The starting design was a 124-residue nanobody with all three of its CDR loops set against an aromatic face of the cold shock-like protein CspA. All structures here were predicted, and the changes in binding came from a computational assessment of those interfaces, with nothing measured.

Target sequence: MTTGVVKWFNLQKGYGFIQRSDKPNNDVFVHISALQEAGIHILNEGDKVSFDLSESKGKISATNLKLLNN

Starting nanobody: QVQLVESGGGLVQTGDSLRLSCAASGRTFSIEWMGWFRQAPGKERELVAAINSDGDYAYYADFAKGRFTISRDNAKNMLYLRMSSLKPEDTAVYYCAASEDIEAYNYEEDYDYWGQGTQVTVSS

Predicted complex (target, then binder):
Amino acid sequence: MTTGVVKWFNLQKGYGFIQRSDKPNNDVFVHISALQEAGIHILNEGDKVSFDLSESKGKISATNLKLLNN
Amino acid sequence: QVQLVESGGGLVQTGDSLRLSCAASGRTFSIEWMGWFRQAPGKERELVAAINSDGDYAYYADFAKGRFTISRDNAKNMLYLRMSSLKPEDTAVYYCAASEDIEAYNYEEDYDYWGQGTQVTVSS
């Protein structure tokens, strides 16, 4: 489990990026399906989240998203 | 089918600025990512910067942050790389690349269309 801050998300394109707290120079890709699975309608720049890193075919994406209140 | 043609390379001195251009033609409407990659002699090709189709998200390699700016003009089907504060280690062939894959971003293997490259040489 990792935490981060949403850098950018676009509903029409269906993807976005989260700045990782553990590797702040390595944004992680997030697909809209991860939002849907978590019951999250949208991510806004600056939102704090927790997530898991999932690797598929050498690409890393965020899964198991949770919005963090703070 | 997408064709990419780079221009703007050349010989410059340390500290100079240079703007690279890439003209895209063909079925460009399906392109989500465009990027600049570079390859120095004897080294592996590496990502410099990438930008998504609307230009609202861009990724930069650590060596490029603060010195290089990627931009695109979708009306002209052009991709640009403005390079400033150039150093001898920036000497390389610079390639324009494009991908239809929304996950391409900084993953070179997902870029399917490539230009022929333009040489940038930075003298000390």

Residues were numbered sequentially along each chain, with no antibody scheme applied. CDR1 and CDR2 covered the target's Trp8, Tyr15 and Phe17 and made polar contacts with Lys13. CDR3 reached across Phe29 and presented three acidic side chains to the target's Lys59. This design was the first reference, and each mutant was built on and compared with the best design to that point.

The first mutant, p.Tyr57Asp, replaced a CDR2 ring that lay against the target's Trp8 and Phe17 and hydrogen-bonded to Asp27. It was predicted to bind far worse. No reliable pose emerged, but aspartate would be expected to uncover both target rings and bring a negative charge near Asp27.

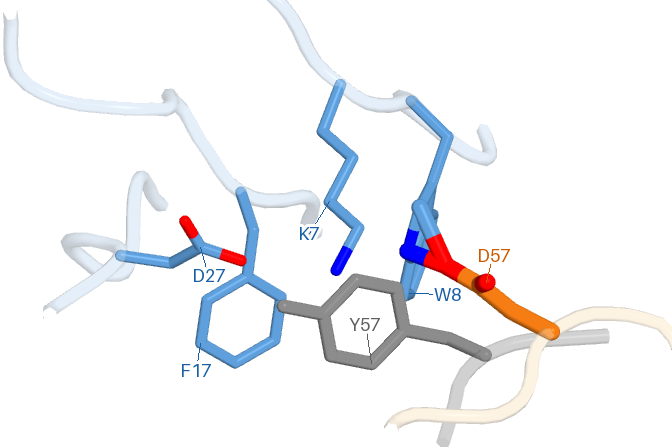
The p.Tyr57Asp site, with the old side chain in gray, the new one in orange, and target residues including Trp8, Phe17 and Asp27 in blue. Each close-up shows one of several predicted models, with close polar atoms joined by dashes; the description keeps to bonds found in a majority of the models.

In CDR3, p.Tyr105Asp removed a tyrosine that rested on the target's Phe17 and hydrogen-bonded to the backbone of Asp27. With it in place, the binder underperformed the reference in the model. Aspartate still touched Phe17, but the hydrogen bond disappeared, as did the contacts of the binder's Glu32 with target Tyr15. The tyrosine may have helped seat the whole nanobody.

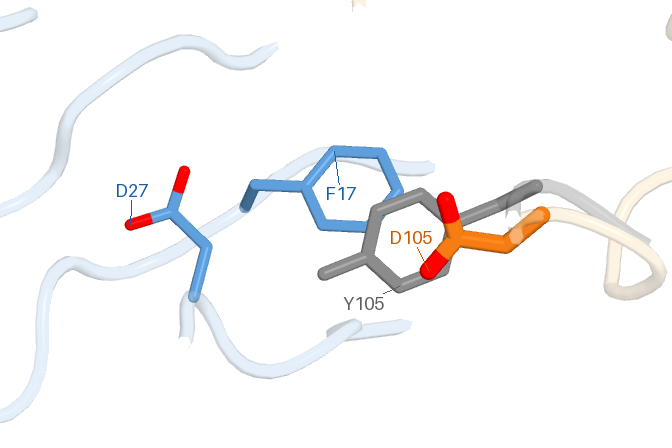
The p.Tyr105Asp site beside target Phe17 and Asp27.

The mutations p.Trp33Tyr and p.Ile102Leu came together. Trp33 in CDR1 had covered the target's Tyr15 and Phe17, and Ile102 in CDR3 had touched Tyr15 and Phe29. The computed verdict was strongly destabilizing for binding. The complex could not be placed with confidence, so neither change could be singled out, although both reshaped the cover over Tyr15.

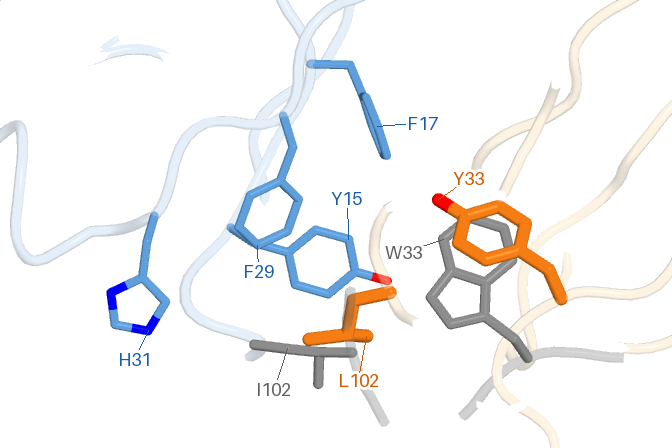
The p.Trp33Tyr and p.Ile102Leu sites with target Tyr15, Phe17 and Phe29.

The mutation p.Tyr105Gln offered a neutral amide in place of the ring that met target Phe17 and the Asp27 backbone. This mutant was expected to bind worse. Like aspartate, glutamine kept the Phe17 contact while the hydrogen bond and the Glu32 contacts with Tyr15 were lost. Charge alone was therefore unlikely to explain the aspartate result.

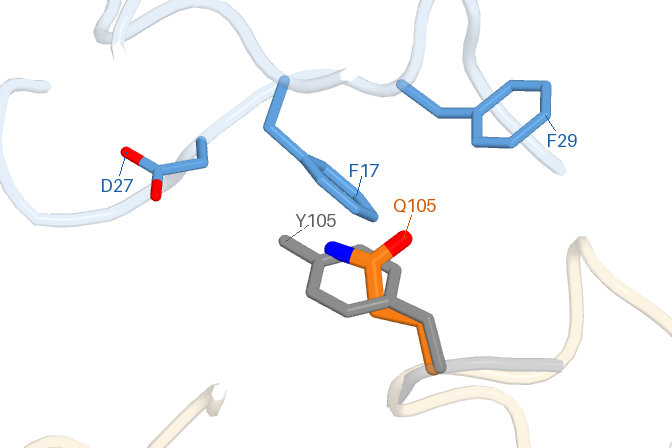
The p.Tyr105Gln site with target Phe17, Asp27 and Phe29.

Next, p.Tyr57Val removed the ring over target Trp8 and Phe17, while p.Asp101Gln neutralized a CDR3 salt-bridge partner of Lys59. The binder fell far short of the reference in the prediction. Its pose was uncertain. Valine was plausibly too short to span both rings, though the lost charge might also have mattered.

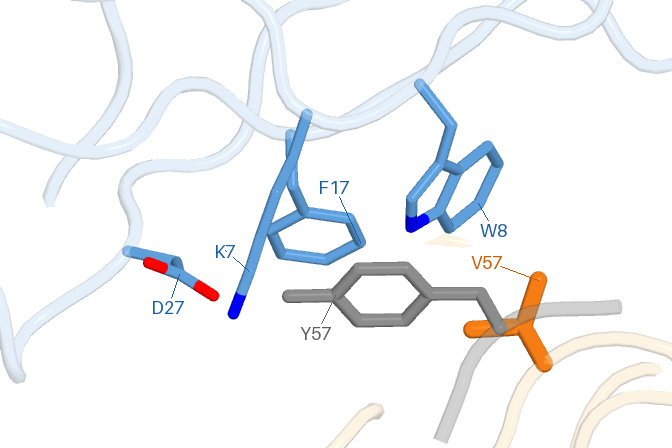
The p.Tyr57Val site with target Trp8, Phe17 and Asp27.

In CDR2, p.Asn52Lys replaced a small amide that hydrogen-bonded to the target's Tyr15. The change was judged highly destabilizing for modelled binding. No dependable arrangement was found. A long, positive side chain may have been hard to accommodate so near the target's Lys13.

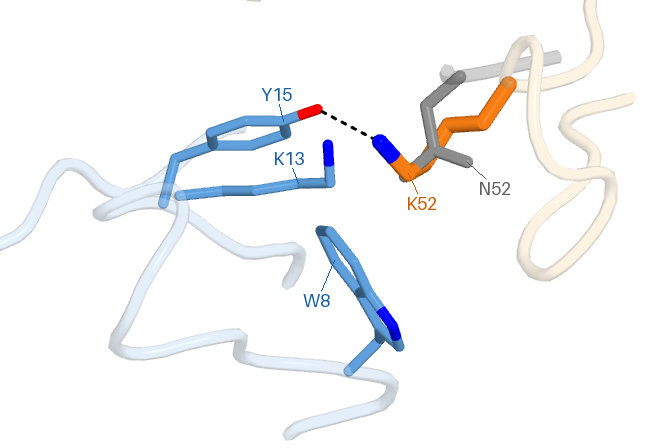
The p.Asn52Lys site with target Trp8, Lys13 and Tyr15.

The pair p.Tyr105Arg and p.Tyr107Arg exchanged two CDR3 rings, the first on target Phe17 and the second lying along Lys59 and bonded to the Ile60 backbone. The predicted binding was worse. Again the pose was unresolved, leaving lost aromatic packing and repulsion from Lys59 as possible causes.

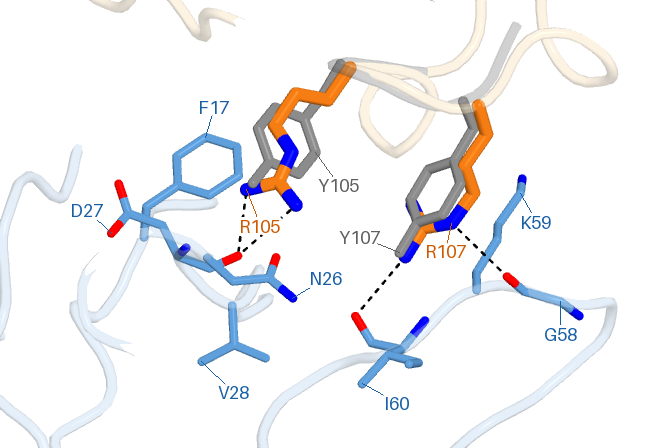
The p.Tyr105Arg and p.Tyr107Arg sites with target Phe17, Asp27, Lys59 and Ile60.

The mutation p.Glu103Ile altered a CDR3 residue that touched target Phe29 and Lys59 and formed a salt bridge with the lysine. With isoleucine there, the binder roughly matched the reference in the calculation. Packing against both residues survived, but the salt bridge and the bond from the binder's Tyr105 to Asp27 did not. A better nonpolar fit may have offset those losses.

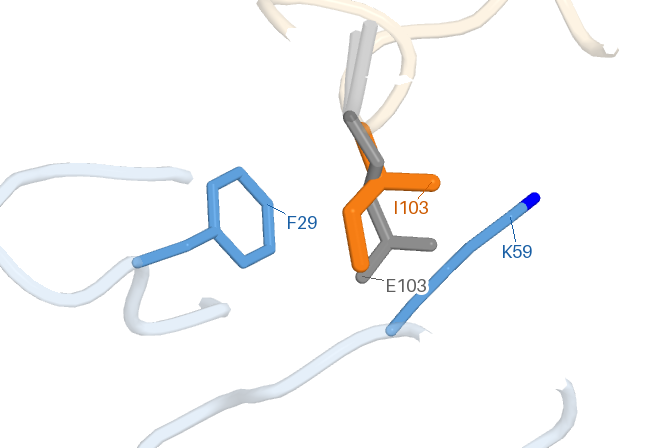
The p.Glu103Ile site with target Phe29 and Lys59.

Another mutant combined p.Tyr57Val, at the contact with target Trp8 and Phe17, and p.Ile102Tyr, at the contact with Tyr15 and Phe29. The predicted effect on binding was severely destabilizing. No trustworthy pose resulted. Crowding at position 102 was possible, but every mutant lacking Tyr57 had fared this badly.

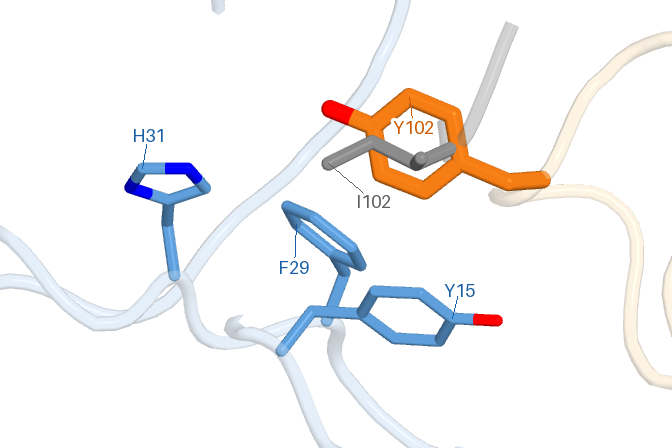
The p.Ile102Tyr site with target Tyr15, Phe29 and His31.

In p.Ser53Asn with p.Tyr105Arg, a CDR2 serine bonded to target Lys13 changed along with the tyrosine at Phe17 and Asp27. The mutant bound worse in the model. Both new residues preserved their predecessors' contacts, yet the binder's Glu32 lost its hold on both Lys13 and Tyr15. Keeping the Asp27 hydrogen bond was apparently not enough.

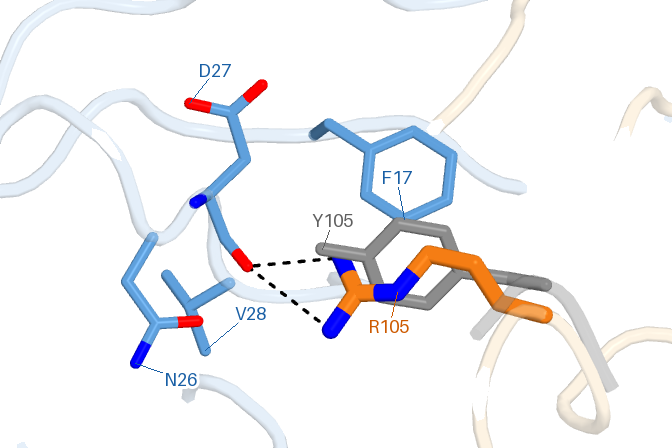
The p.Tyr105Arg site with target Phe17 and Asp27.

The mutations p.Asp101Tyr and p.Tyr105Met replaced a salt-bridge partner of target Lys59 and the ring on Phe17. Carrying both, the binder was predicted to trail the reference. Tyr101 found no steady partner, and methionine touched Phe17 without bonding to Asp27. Glu32 again left Tyr15, a recurring loss that suggested the shape of Tyr105 mattered beyond its own contacts.

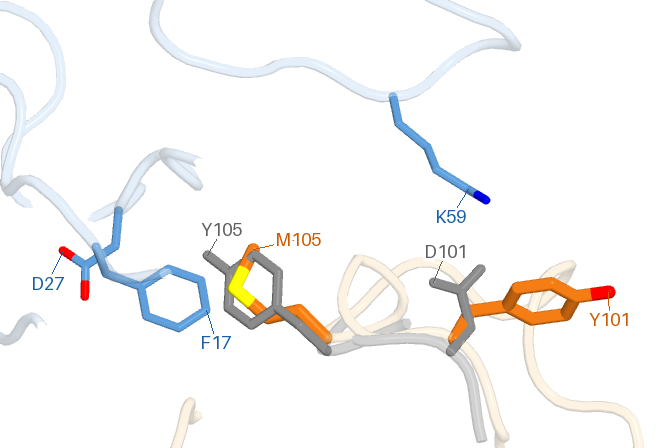
The p.Asp101Tyr and p.Tyr105Met sites with target Phe17, Asp27 and Lys59.

Within CDR2, p.Asn52Gly removed the hydrogen-bond partner of target Tyr15, and p.Asp56Tyr replaced an aspartate lying against Trp8. The computation rated the pair destabilizing for binding. Neither new residue made a lasting contact, and the binder's Glu32 and Trp33 both came away from Tyr15. Asn52 may have organized this corner, though the tyrosine could have shared the blame.

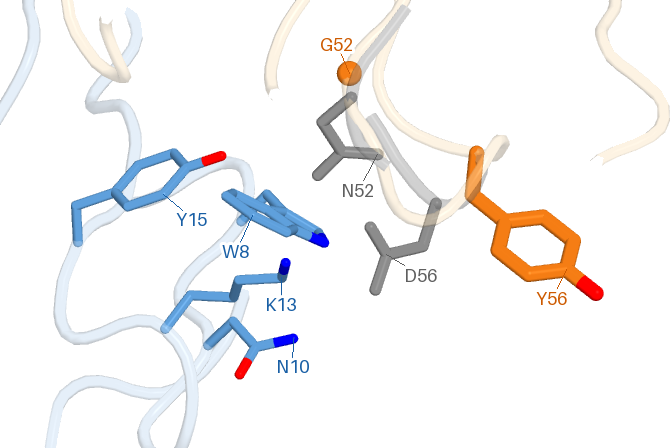
The p.Asn52Gly and p.Asp56Tyr sites with target Trp8, Lys13 and Tyr15.

The neighboring mutations p.Ile102Leu and p.Glu103Trp changed residues that together touched target Tyr15, Phe29 and Lys59. Predicted binding was about equal. Leucine kept the isoleucine's contacts, while tryptophan left Lys59 and lay against Phe29, His31 and Ser61. The added packing perhaps balanced the loss of the salt bridge and of the Tyr105 bond to Asp27. Tolerance of leucine here also cast suspicion on p.Trp33Tyr in the earlier pairing.

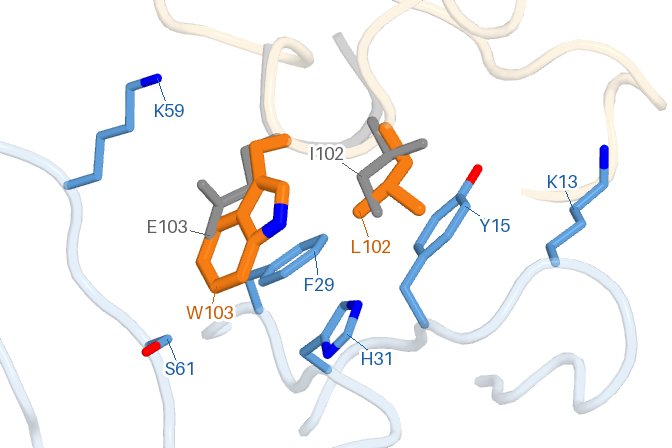
The p.Ile102Leu and p.Glu103Trp sites with target Tyr15, Phe29, His31 and Ser61.

The mutation p.Asp56Met, at the contact with target Trp8, was joined by p.Asn106Asp, at a CDR3 position with no steady partner. With these in place, the binder outperformed the reference in the model, and both were carried forward. Methionine lay against Trp8 and Asp106 remained unengaged, while the binder's Asp54 lost its salt bridge to Lys13 and Tyr105 its bond to Asp27. A flexible, nonpolar chain plausibly suited the indole better than a carboxylate, although the two mutations were never separated.

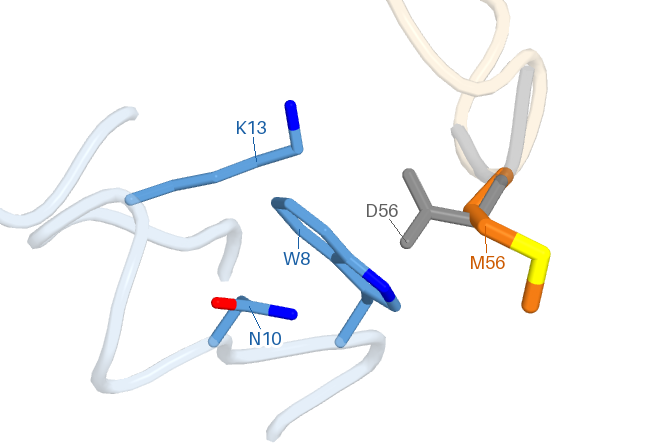
The p.Asp56Met site with target Trp8, Asn10 and Lys13.

On this new reference, p.Tyr107Asp and p.Asp110Tyr swapped a ring and a charge in CDR3. Tyr107 had touched target Gly58 and Lys59 and bonded to the Ile60 backbone, and Asp110 had formed a salt bridge with Lys59. The computed verdict was stabilizing for binding, and this mutant became the reference. Both new residues lay against Lys59. The binder's Asp106 took over the salt bridge as Asp101 and Glu103 lost theirs, the Glu103 backbone bonded to Lys59, and Tyr59 of CDR2 reached target Phe17. The gain seemed to reflect this wider rearrangement.

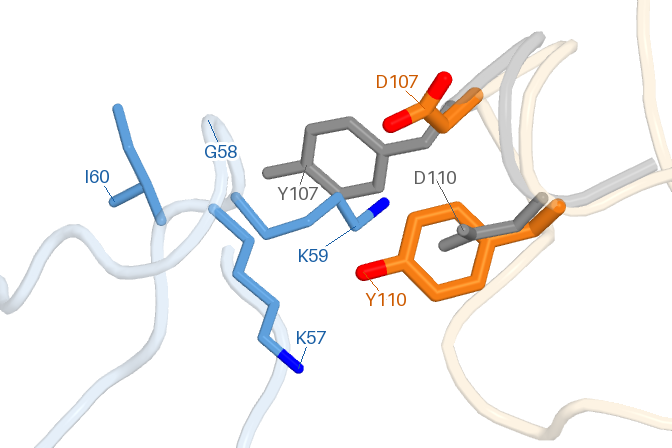
The p.Tyr107Asp and p.Asp110Tyr sites with target Lys57, Gly58, Lys59 and Ile60.

The mutation p.Glu103Ile was then revisited, with the glutamate now touching target Phe29 and bonding to Lys59 only through its backbone. The mutant was predicted to bind better and was kept. Isoleucine retained both contacts and added packing against Lys59, while the binder's Tyr110 gained a hydrogen bond to the target's Lys57 backbone. The once neutral mutation probably helped because there was no longer a salt bridge to sacrifice.

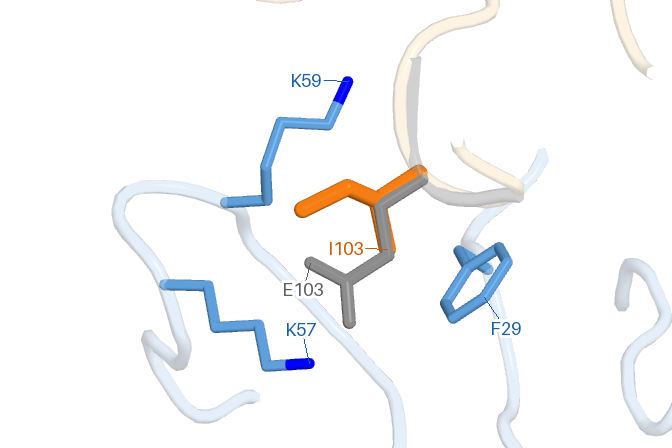
The p.Glu103Ile site with target Phe29, Lys57 and Lys59.

This mutant was the best design overall, carrying p.Asp56Met, p.Glu103Ile, p.Asn106Asp, p.Tyr107Asp and p.Asp110Tyr. Its interface was modelled with confidence, and its predicted binding far exceeded that of the start.

Final nanobody: QVQLVESGGGLVQTGDSLRLSCAASGRTFSIEWMGWFRQAPGKERELVAAINSDGMYAYYADFAKGRFTISRDNAKNMLYLRMSSLKPEDTAVYYCAASEDIIAYDDEEYYDYWGQGTQVTVSS

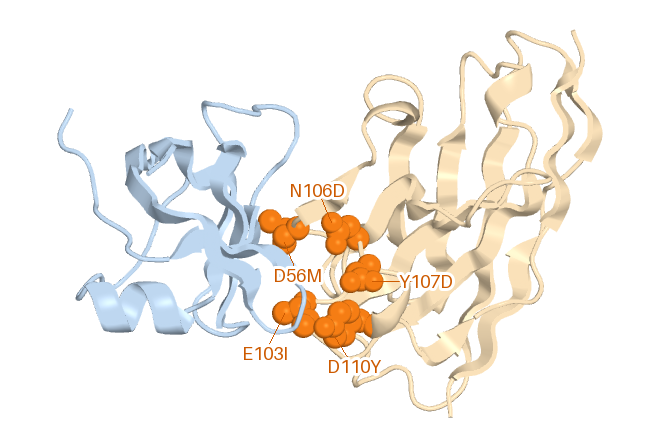
The final complex, with the target in pale blue, the binder in pale orange and the mutated side chains as orange spheres.

Overall, the predictions favored broad cover of the target's Trp8, Tyr15, Phe17 and Phe29. In the binder, that meant aromatic rings at positions 33, 57 and 105, a branched aliphatic residue at 102, and nonpolar chains at 56 and 103, the latter once its salt bridge was dispensable. Glu32, Asn52 and Ser53 supplied polar partners for target Tyr15 and Lys13. The target's Lys59 was best served by a salt bridge from Asp106 and packing from Ile103, Tyr105, Asp107 and Tyr110. The predictions argued against replacing Tyr57 or Tyr105, putting lysine or glycine at position 52, or otherwise loosening the contacts around target Tyr15.